# Nanobody interface on a GntR family regulator

The nanobody covers a surface formed by the target's N-terminal segment and nearby helices and loops, where hydrophobic side chains lie alongside charged ones. The target is a GntR family transcriptional regulator from Eubacteriales, possibly a single domain of it. All structures and binding effects described here are computed, and none is measured.

Target sequence: MFSIDFRNPKPIYEQLSDSIEKLAIKGILKPDEQLPSVRQLAMELSINPNTIQRAYTALESKGITYSVKGRGSFICPNCKDAINNRLENIKNEIQKLVYEARDIGATDDLISSWIK

Starting nanobody: QVQLQESGGGLVAAGGSLRLSCAASGNISRVYRRGWYRQAPGKERELVASISRGGRTYYADSVKGRFTISRDNAKNTVYLAMASLKPEDTAVYYCAASQRYVLKPSLITEATFDYWGQGTQVTVSS

A model of the two together, with the target as the first chain:
Amino acid sequence: MFSIDFRNPKPIYEQLSDSIEKLAIKGILKPDEQLPSVRQLAMELSINPNTIQRAYTALESKGITYSVKGRGSFICPNCKDAINNRLENIKNEIQKLVYEARDIGATDDLISSWIK
Amino acid sequence: QVQLQESGGGLVAAGGSLRLSCAASGNISRVYRRGWYRQAPGKERELVASISRGGRTYYADSVKGRFTISRDNAKNTVYLAMASLKPEDTAVYYCAASQRYVLKPSLITEATFDYWGQGTQVTVSS
């Protein structure tokens, strides 16, 4: 389950795709489980169907879901590549923040102290 | 920020009918699911029925075919029509609302619901 935050600068479609991705990675959404149709989910959330379609397209491009023509979208049986990609992105963002901290004068000892 | 008020409880003979109402007020624009729970004496609270914003319903096996959840969006009110009542249906009935979306009804737990009414007693006499 999840909530949509309309005040968050993150686009709605990205909030939705990130939420579904997390549920799949945690195993809450099972392999081959069918997602709601674009129409049904748009109705449930009171969100433009195009926004839902964009989120589903993003999930498919990330390897979280697959499509079956006339049947809809389904959770991929193996999310291993998606987990690895998410961890790599997190690593890259941490590295960017570390470089920024060093650039404004943080020592390695100071930065290391933030992890615990 | 969401207030819920139940009504329609009471005493009814076995085989009879009641309709419970749950009026909602406050910030209801992001309420994605409304539901009814019940708690009999000495038992855990259990989900009876729920309805999503899009109209998708869920019923516990023990009430399927006898109870109907419905809504009136103009009044922000959810109803539980209870027919063919049995002494086993005797409980305090609670209305609940969630601002969290659940992709499948099977994922609904008590923790899904953020707001709760005070409860209304339903007593079914033999």
């Amino acid at each position: 389950m999840f909530s949509i935050d309309f005040r968050n600068p993150k686009p709605i479609y990205e909030q939705l795709s990130d939420s579904i991705e997390k549920l799949a990675i945690k195993g809450i959404l099972k392999p081959d489980e069918q997602l709601p149709s674009v129409r049904q989910l748009a109705m449930e959330l009171s969100i433009n169907p195009n926004t839902i379609q964009r989120a589903y397209t993003a999930l498919e491009s990330k390897g979280i879901t697959y499509s079956v023509k006339g049947r809809g979208s389904f959770i991929c049986p193996n999310c291993k590549d998606a987990i690895n990609n998410r961890l790599e992105n997190i690593k890259n963002e941490i590295q960017k923040l570390v470089y920024e901290a060093r650039d404004i004068g943080a020592t390695d000892d100071l930065i290391s102290s933030w992890i615990k | 920020q969401v207030q819920l008020q139940e009504s329609g409880g009471g005493l009814v003979a076995a085989g009879g009918s009641l309709r419970l109402s749950c009026a909602a007020s406050g910030n209801i624009s992001r309420v994605y699911r409304r539901g009814w729970y019940r708690q009999a004496p000495g038992k855990e609270r259990e989900l009876v029925a729920s309805i999503s914003r899009g109209g998708r319903t869920y019923y516990a096996d023990s009430v399927k075919g006898r109870f109907t959840i419905s809504r009136d969006n103009a009044k922000n009110t959810v109803y539980l029509a209870m027919a063919s009542l049995k002494p086993e249906d005797t409980a305090v009935y609670y209305c609940a609302a969630s601002q969290r979306y659940v992709l499948k009804p099977s994922l609904i737990t008590e923790a899904t619901f953020d707001y709760w009414g005070q409860g209304t007693q339903v007593t079914v006499s033999s």

Numbering is sequential along each chain and follows no antibody scheme. Residues belong to the nanobody unless marked as the target's.

At the start, CDR1 rests on target Phe6 and Leu45, and CDR2 meets target Gln40, Glu44 and Ser46. CDR3 follows the target's N-terminus and reaches target Ile28, Leu29, Glu33 and Pro36, with Tyr101 against target Phe2, Leu41, Glu44 and Leu45.

## Target Glu44 and the N-terminal segment

Design 1 makes the CDR2 replacement S52Y, and predicted affinity is essentially unchanged. The serine's hydrogen bond to target Glu44 gives way to ring packing. Gly54 also loses its bond to that glutamate while Tyr101 gains one, so the changes may cancel. The starting nanobody remains the running best.

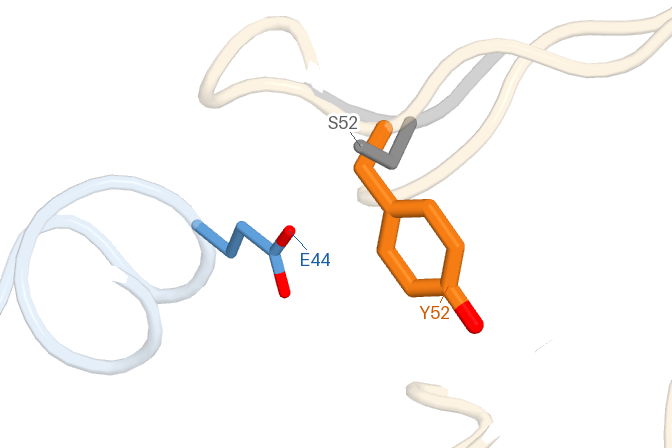
S52Y beside target Glu44, with the old side chain in gray, the new one in orange and the target in blue. In every panel, a dashed line is a polar contact in that particular model; the description keeps to bonds found in a majority of the models.

Design 2, Y32L/R100K, is a better predicted binder and becomes the running best. In CDR1, Leu32 keeps the tyrosine's contact with target Leu45 and adds target Phe6, both suitable partners for an aliphatic side chain. In CDR3, position 100 moves from target Met1 to target Asp5, although the lysine's charge lies near target Arg7. The backbone hydrogen bond of Tyr101 switches from target Phe2 to Ile4. Either replacement could be responsible for the gain.

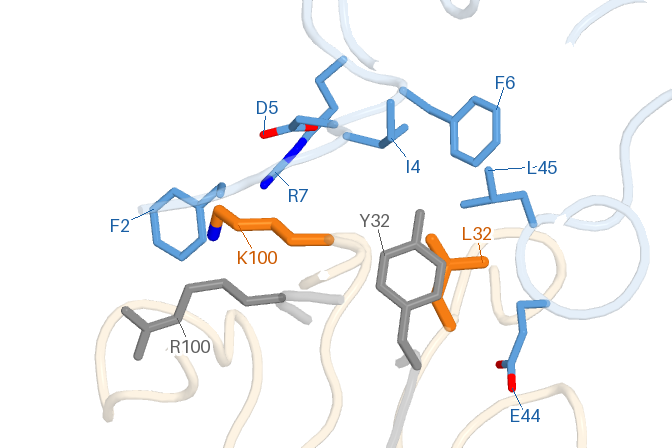
Y32L/R100K with target Ile4, Asp5, Phe6, Arg7 and Leu45.

Design 3 tries S52Y/A111E, which is expected to hurt greatly. Tyr52 gives up the hydrogen bond to target Glu44 and finds no lasting partner, while CDR3 position 111 has none before or after. The nanobody shifts, Leu32 leaves target Phe6, and Tyr101 pairs with target Phe2 again.

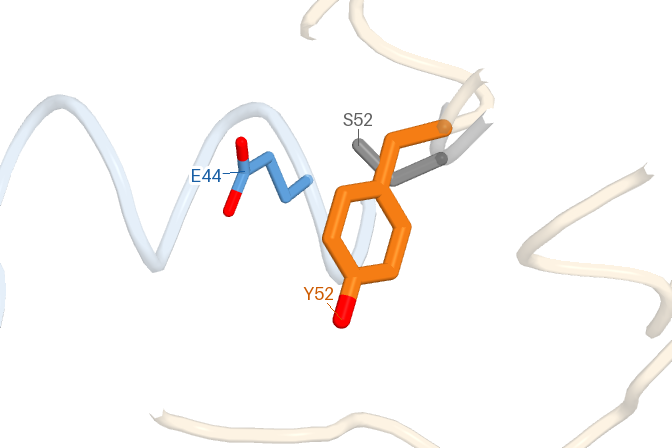
S52Y near target Glu44.

## CDR3 and the hydrophobic patches

With S52Y/L107M, design 4 is far inferior to the running best by the score. Ser52 normally bonds to target Glu44, and Leu107 in CDR3 lies against target Leu23 and Ile28. The variant cannot be placed reliably on the target, so its contacts are unknown.

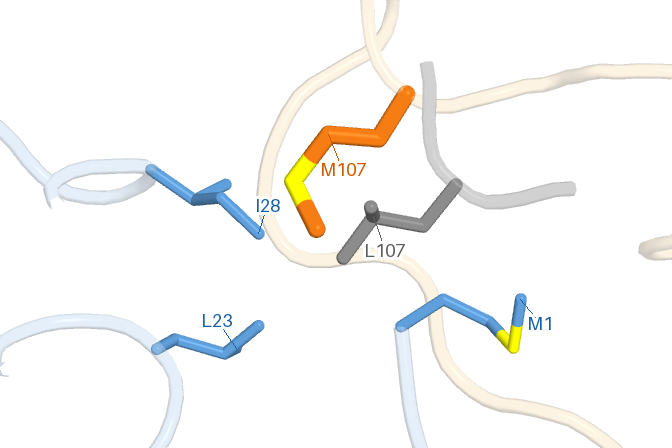
L107M with target Met1, Leu23 and Ile28.

Design 5 carries L107M alone and has lower predicted affinity. Methionine keeps target Leu23 but loses target Ile28, and Lys104 comes away from target Leu29. Branched leucine may fit this patch better than a flexible, linear chain. The loss is smaller than in design 4, suggesting that S52Y adds a cost there.

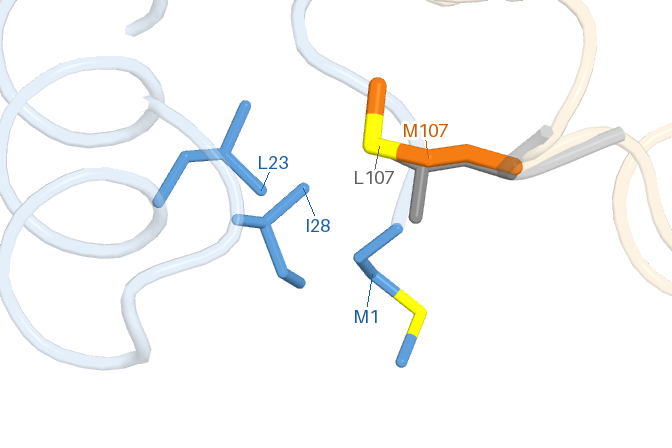
L107M alone, shown with target Met1, Leu23 and Ile28.

In design 6, Y101R is predicted to impair binding severely. The tyrosine lies among target Ile4, Leu41, Glu44 and Leu45. Arginine retains target Ile4 and Leu45 and reaches target Ile47, but loses the other two, and its backbone pairs with target Phe2 as the nanobody moves. A charged group is probably a poor substitute for a ring in this largely hydrophobic site.

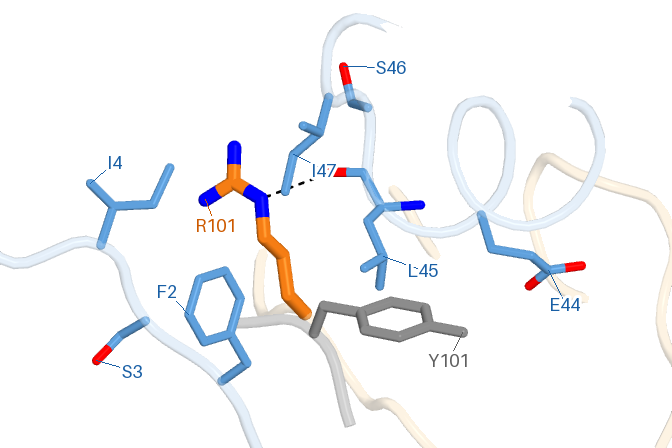
Y101R among target Phe2, Ile4, Leu45 and Ile47.

Design 7, R30K/Y101L, is a much poorer predicted binder. It alters both the CDR1 arginine that rests on target Phe6 and the central tyrosine. Loss of the ring is a plausible cause, but no dependable complex emerges and the two effects cannot be separated.

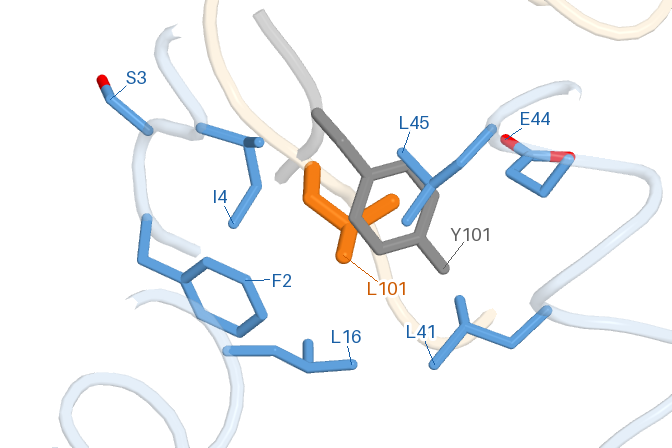
Y101L with target Ile4, Leu41, Glu44 and Leu45.

Design 8 introduces S106E in CDR3, which is expected to help and joins Y32L/R100K in the running best. Neither serine nor glutamate holds a persistent contact with the target, and Lys104 loses a hydrogen bond to the backbone of target Ile28. The contacts do not explain the gain.

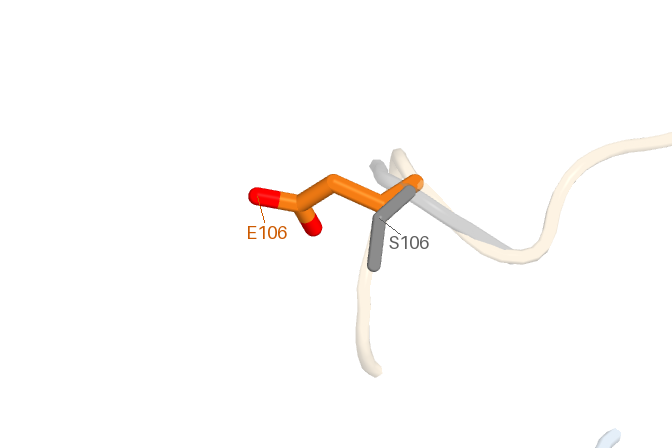
S106E, with no target residue near enough to draw.

## Around target Phe2, Phe6 and Arg7

Design 9 combines S52Y/Q99L/L107M, and predicted affinity is much lower. In CDR3, Gln99 lies against target Arg7 and hydrogen-bonds to it, whereas Leu99 makes a backbone bond to target Ser3 in a displaced complex. Tyr52 only grazes target Glu44, and Met107 has no stable partner where leucine covers target Phe2, Leu23 and Ile28.

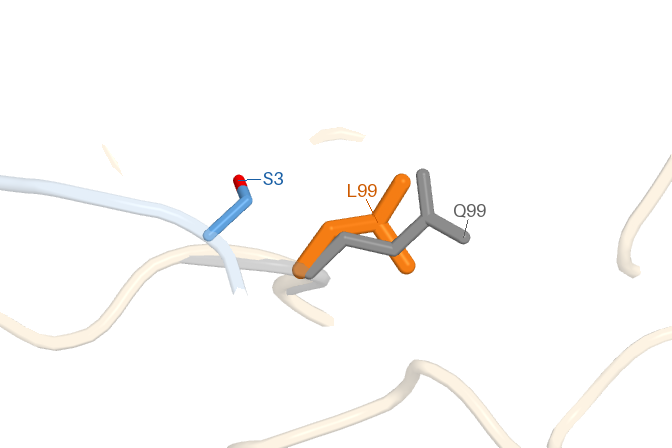
Q99L near target Ser3, with the old nanobody laid onto the new pose.

Design 10 applies L107M by itself, now alongside Glu106, and is far inferior by the score. Methionine holds only target Ile28. Leu32 loses target Phe6, Gln99 loses target Arg7, and Tyr101 pairs with target Phe2. One conservative replacement thus appears to unsettle the target's N-terminal segment, and it could account for much of the loss in design 9.

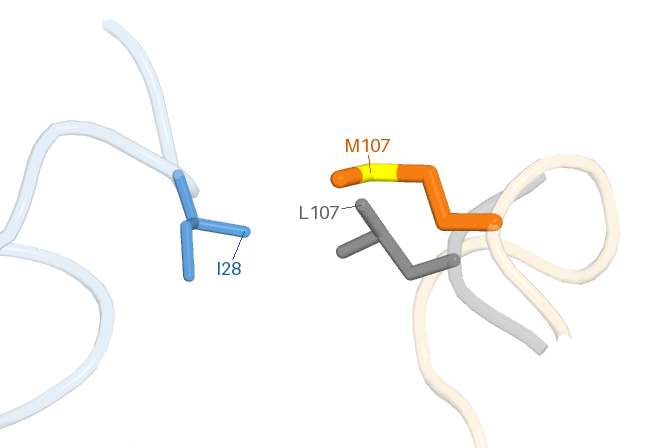
L107M beside target Ile28, with the old nanobody superimposed on the new pose.

In design 11, R30K/L32S/L103V is expected to hurt badly. In the running best, Arg30 and Leu32 share target Phe6, while Leu103 in CDR3 touches target Leu23, Leu29 and Pro36. Serine and valine offer less hydrophobic surface than leucine, which may matter, but the modelled complex is too uncertain to show it.

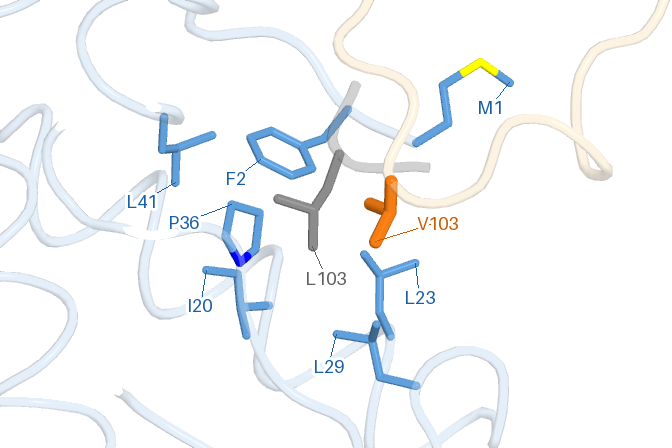
L103V with target Ile20, Leu23, Leu29 and Pro36.

Design 12, R53K/D114S/Y115D, has far lower predicted affinity. In CDR2, position 53 trades packing against target Ser46 for a hydrogen bond. At the end of CDR3, Asp114's salt bridge to target Arg7 disappears, along with Tyr115's faint contact. The nanobody shifts and Gln99 releases the same arginine, so losing hold of that residue is a likely contributor.

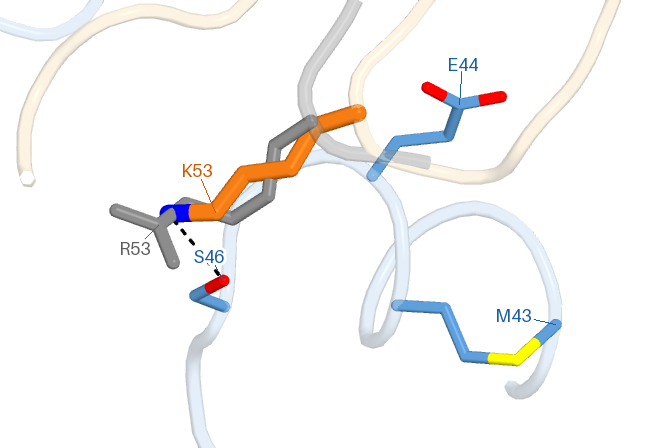
R53K beside target Met43, Glu44 and Ser46.

Design 13 brings in R33T/S52Y/Q99L, which is predicted to improve binding, and all three enter the running best. Leu99 stays against target Arg7 without the glutamine's hydrogen bond. Tyr52 rests on target Glu44, which loses its bonds to Ser52 and Gly54 but gains a salt bridge with Arg56 and a hydrogen bond with Tyr101. CDR1 position 33 has no lasting target contact in either form, so any effect there is probably indirect. No single replacement can be credited.

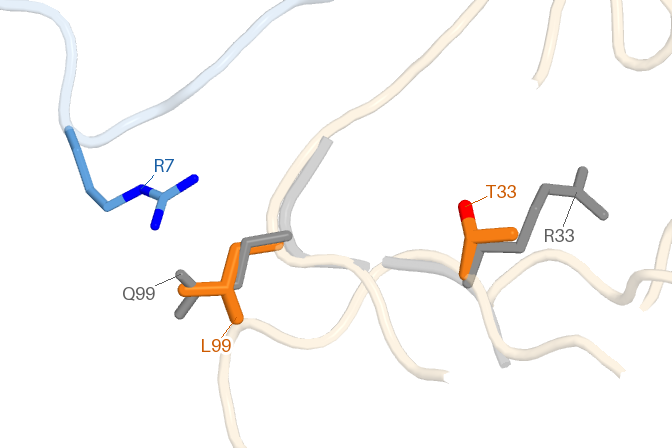
R33T and Q99L, shown with target Arg7.

## The target loops and the helix bearing Glu44

Design 14, Y52L/L103I/L107F, is a far poorer predicted binder. Leu52 hardly reaches target Glu44. Ile103 keeps target Pro36 but exchanges target Leu23 for Leu29, and Phe107 keeps target Ile28 but loses target Phe2. Arg30 also loses its hydrogen bonds to the target backbone. All the new side chains are hydrophobic, which suggests that shape matters as well.

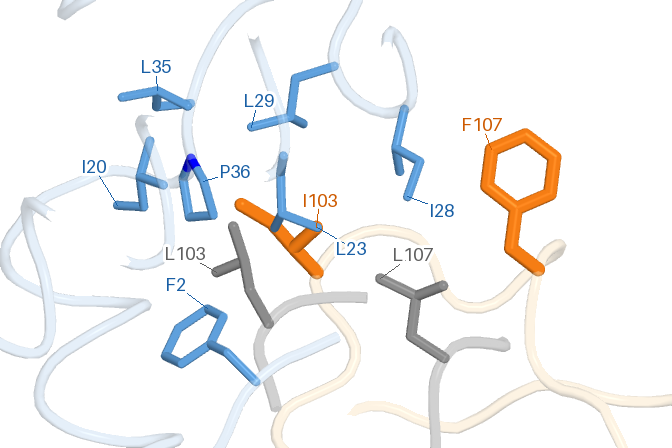
L103I/L107F among target Phe2, Leu23, Ile28, Leu29 and Pro36.

In design 15, R30M/R53S/K104R is predicted to impair binding strongly. Met30 still lies on target Phe6 but cannot reproduce arginine's hydrogen bonds to the backbone of target Leu45 and Ser46. Ser53 leaves target Ser46 and bonds to the backbone of target Glu44. Arg104 preserves the salt bridge with target Glu33 while moving from target Leu29 to Ile28. The missing Arg30 bonds are one possible cause.

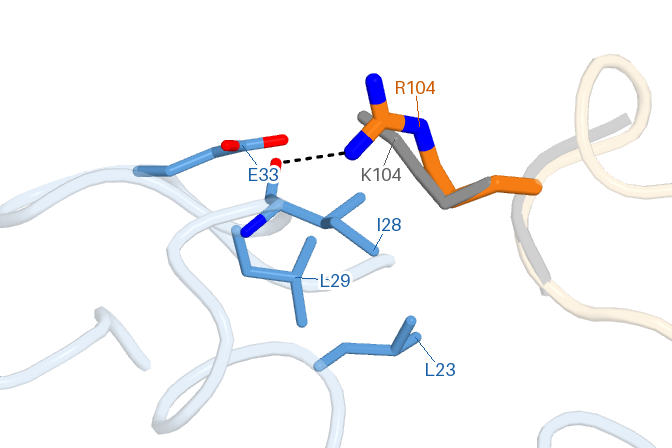
K104R with target Ile28, Leu29 and Glu33.

Design 16 makes G54F/Y101N and is much inferior by the score. In CDR2, Gly54 just brushes target Met43 and Glu44, where a ring might crowd the helix. Asparagine probably cannot fill the tyrosine's site either. With no trustworthy placement of the variant, both explanations are tentative.

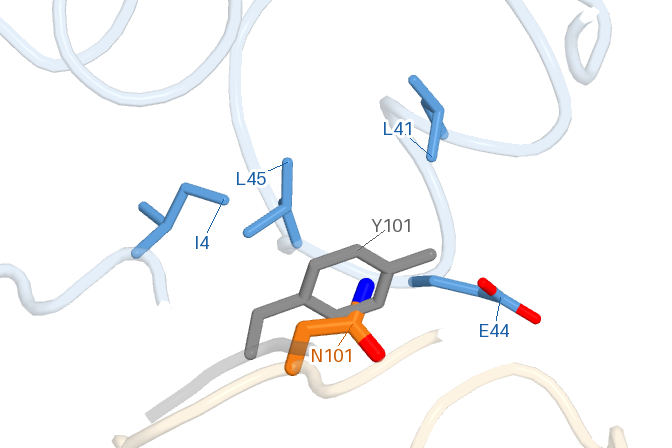
Y101N laid onto the earlier design's pose, with target Ile4, Leu41, Glu44 and Leu45.

## The whole interface

The best design overall is design 13, which carries Y32L/R33T/S52Y/Q99L/R100K/S106E. It is a far better predicted binder than the starting nanobody, and its interface is modelled with confidence.

Final nanobody: QVQLQESGGGLVAAGGSLRLSCAASGNISRVLTRGWYRQAPGKERELVASIYRGGRTYYADSVKGRFTISRDNAKNTVYLAMASLKPEDTAVYYCAASLKYVLKPELITEATFDYWGQGTQVTVSS

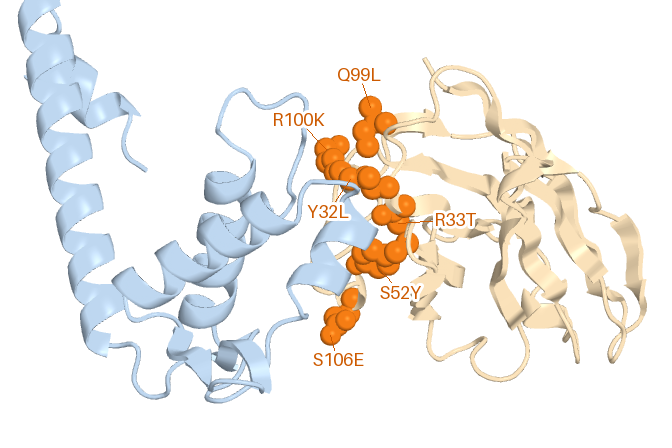
The final complex, with the target in pale blue, the nanobody in pale orange and the side chains that differ from the start as orange spheres.

The predictions favor a hydrophobic center built around Tyr101, with its ring among target Ile4, Leu41, Glu44 and Leu45 and its backbone paired with target Ile4. Leucines support it: Leu32 on target Phe6 and Leu45, Leu103 on target Leu23 and Pro36, and Leu107 on target Phe2 and Ile28.

Around that center, they favor complementary charges and hydrogen-bond donors. Arg56 pairs with target Glu44, Lys104 with target Glu33 and Asp114 with target Arg7, while Arg30 bonds to the backbone of target Leu45 and Ser46. None of these is tested alone. Glutamate is preferred over serine at position 106 despite having no lasting contact, and the value of Tyr52 and Leu99 depends on the replacements that accompany them.

The clearest things to avoid are arginine at position 101 and methionine at 107, each of which lowers predicted affinity on its own. The predictions also disfavor combinations that shrink the central side chains, release target Arg7, or return the backbone pairing of position 101 from target Ile4 to Phe2.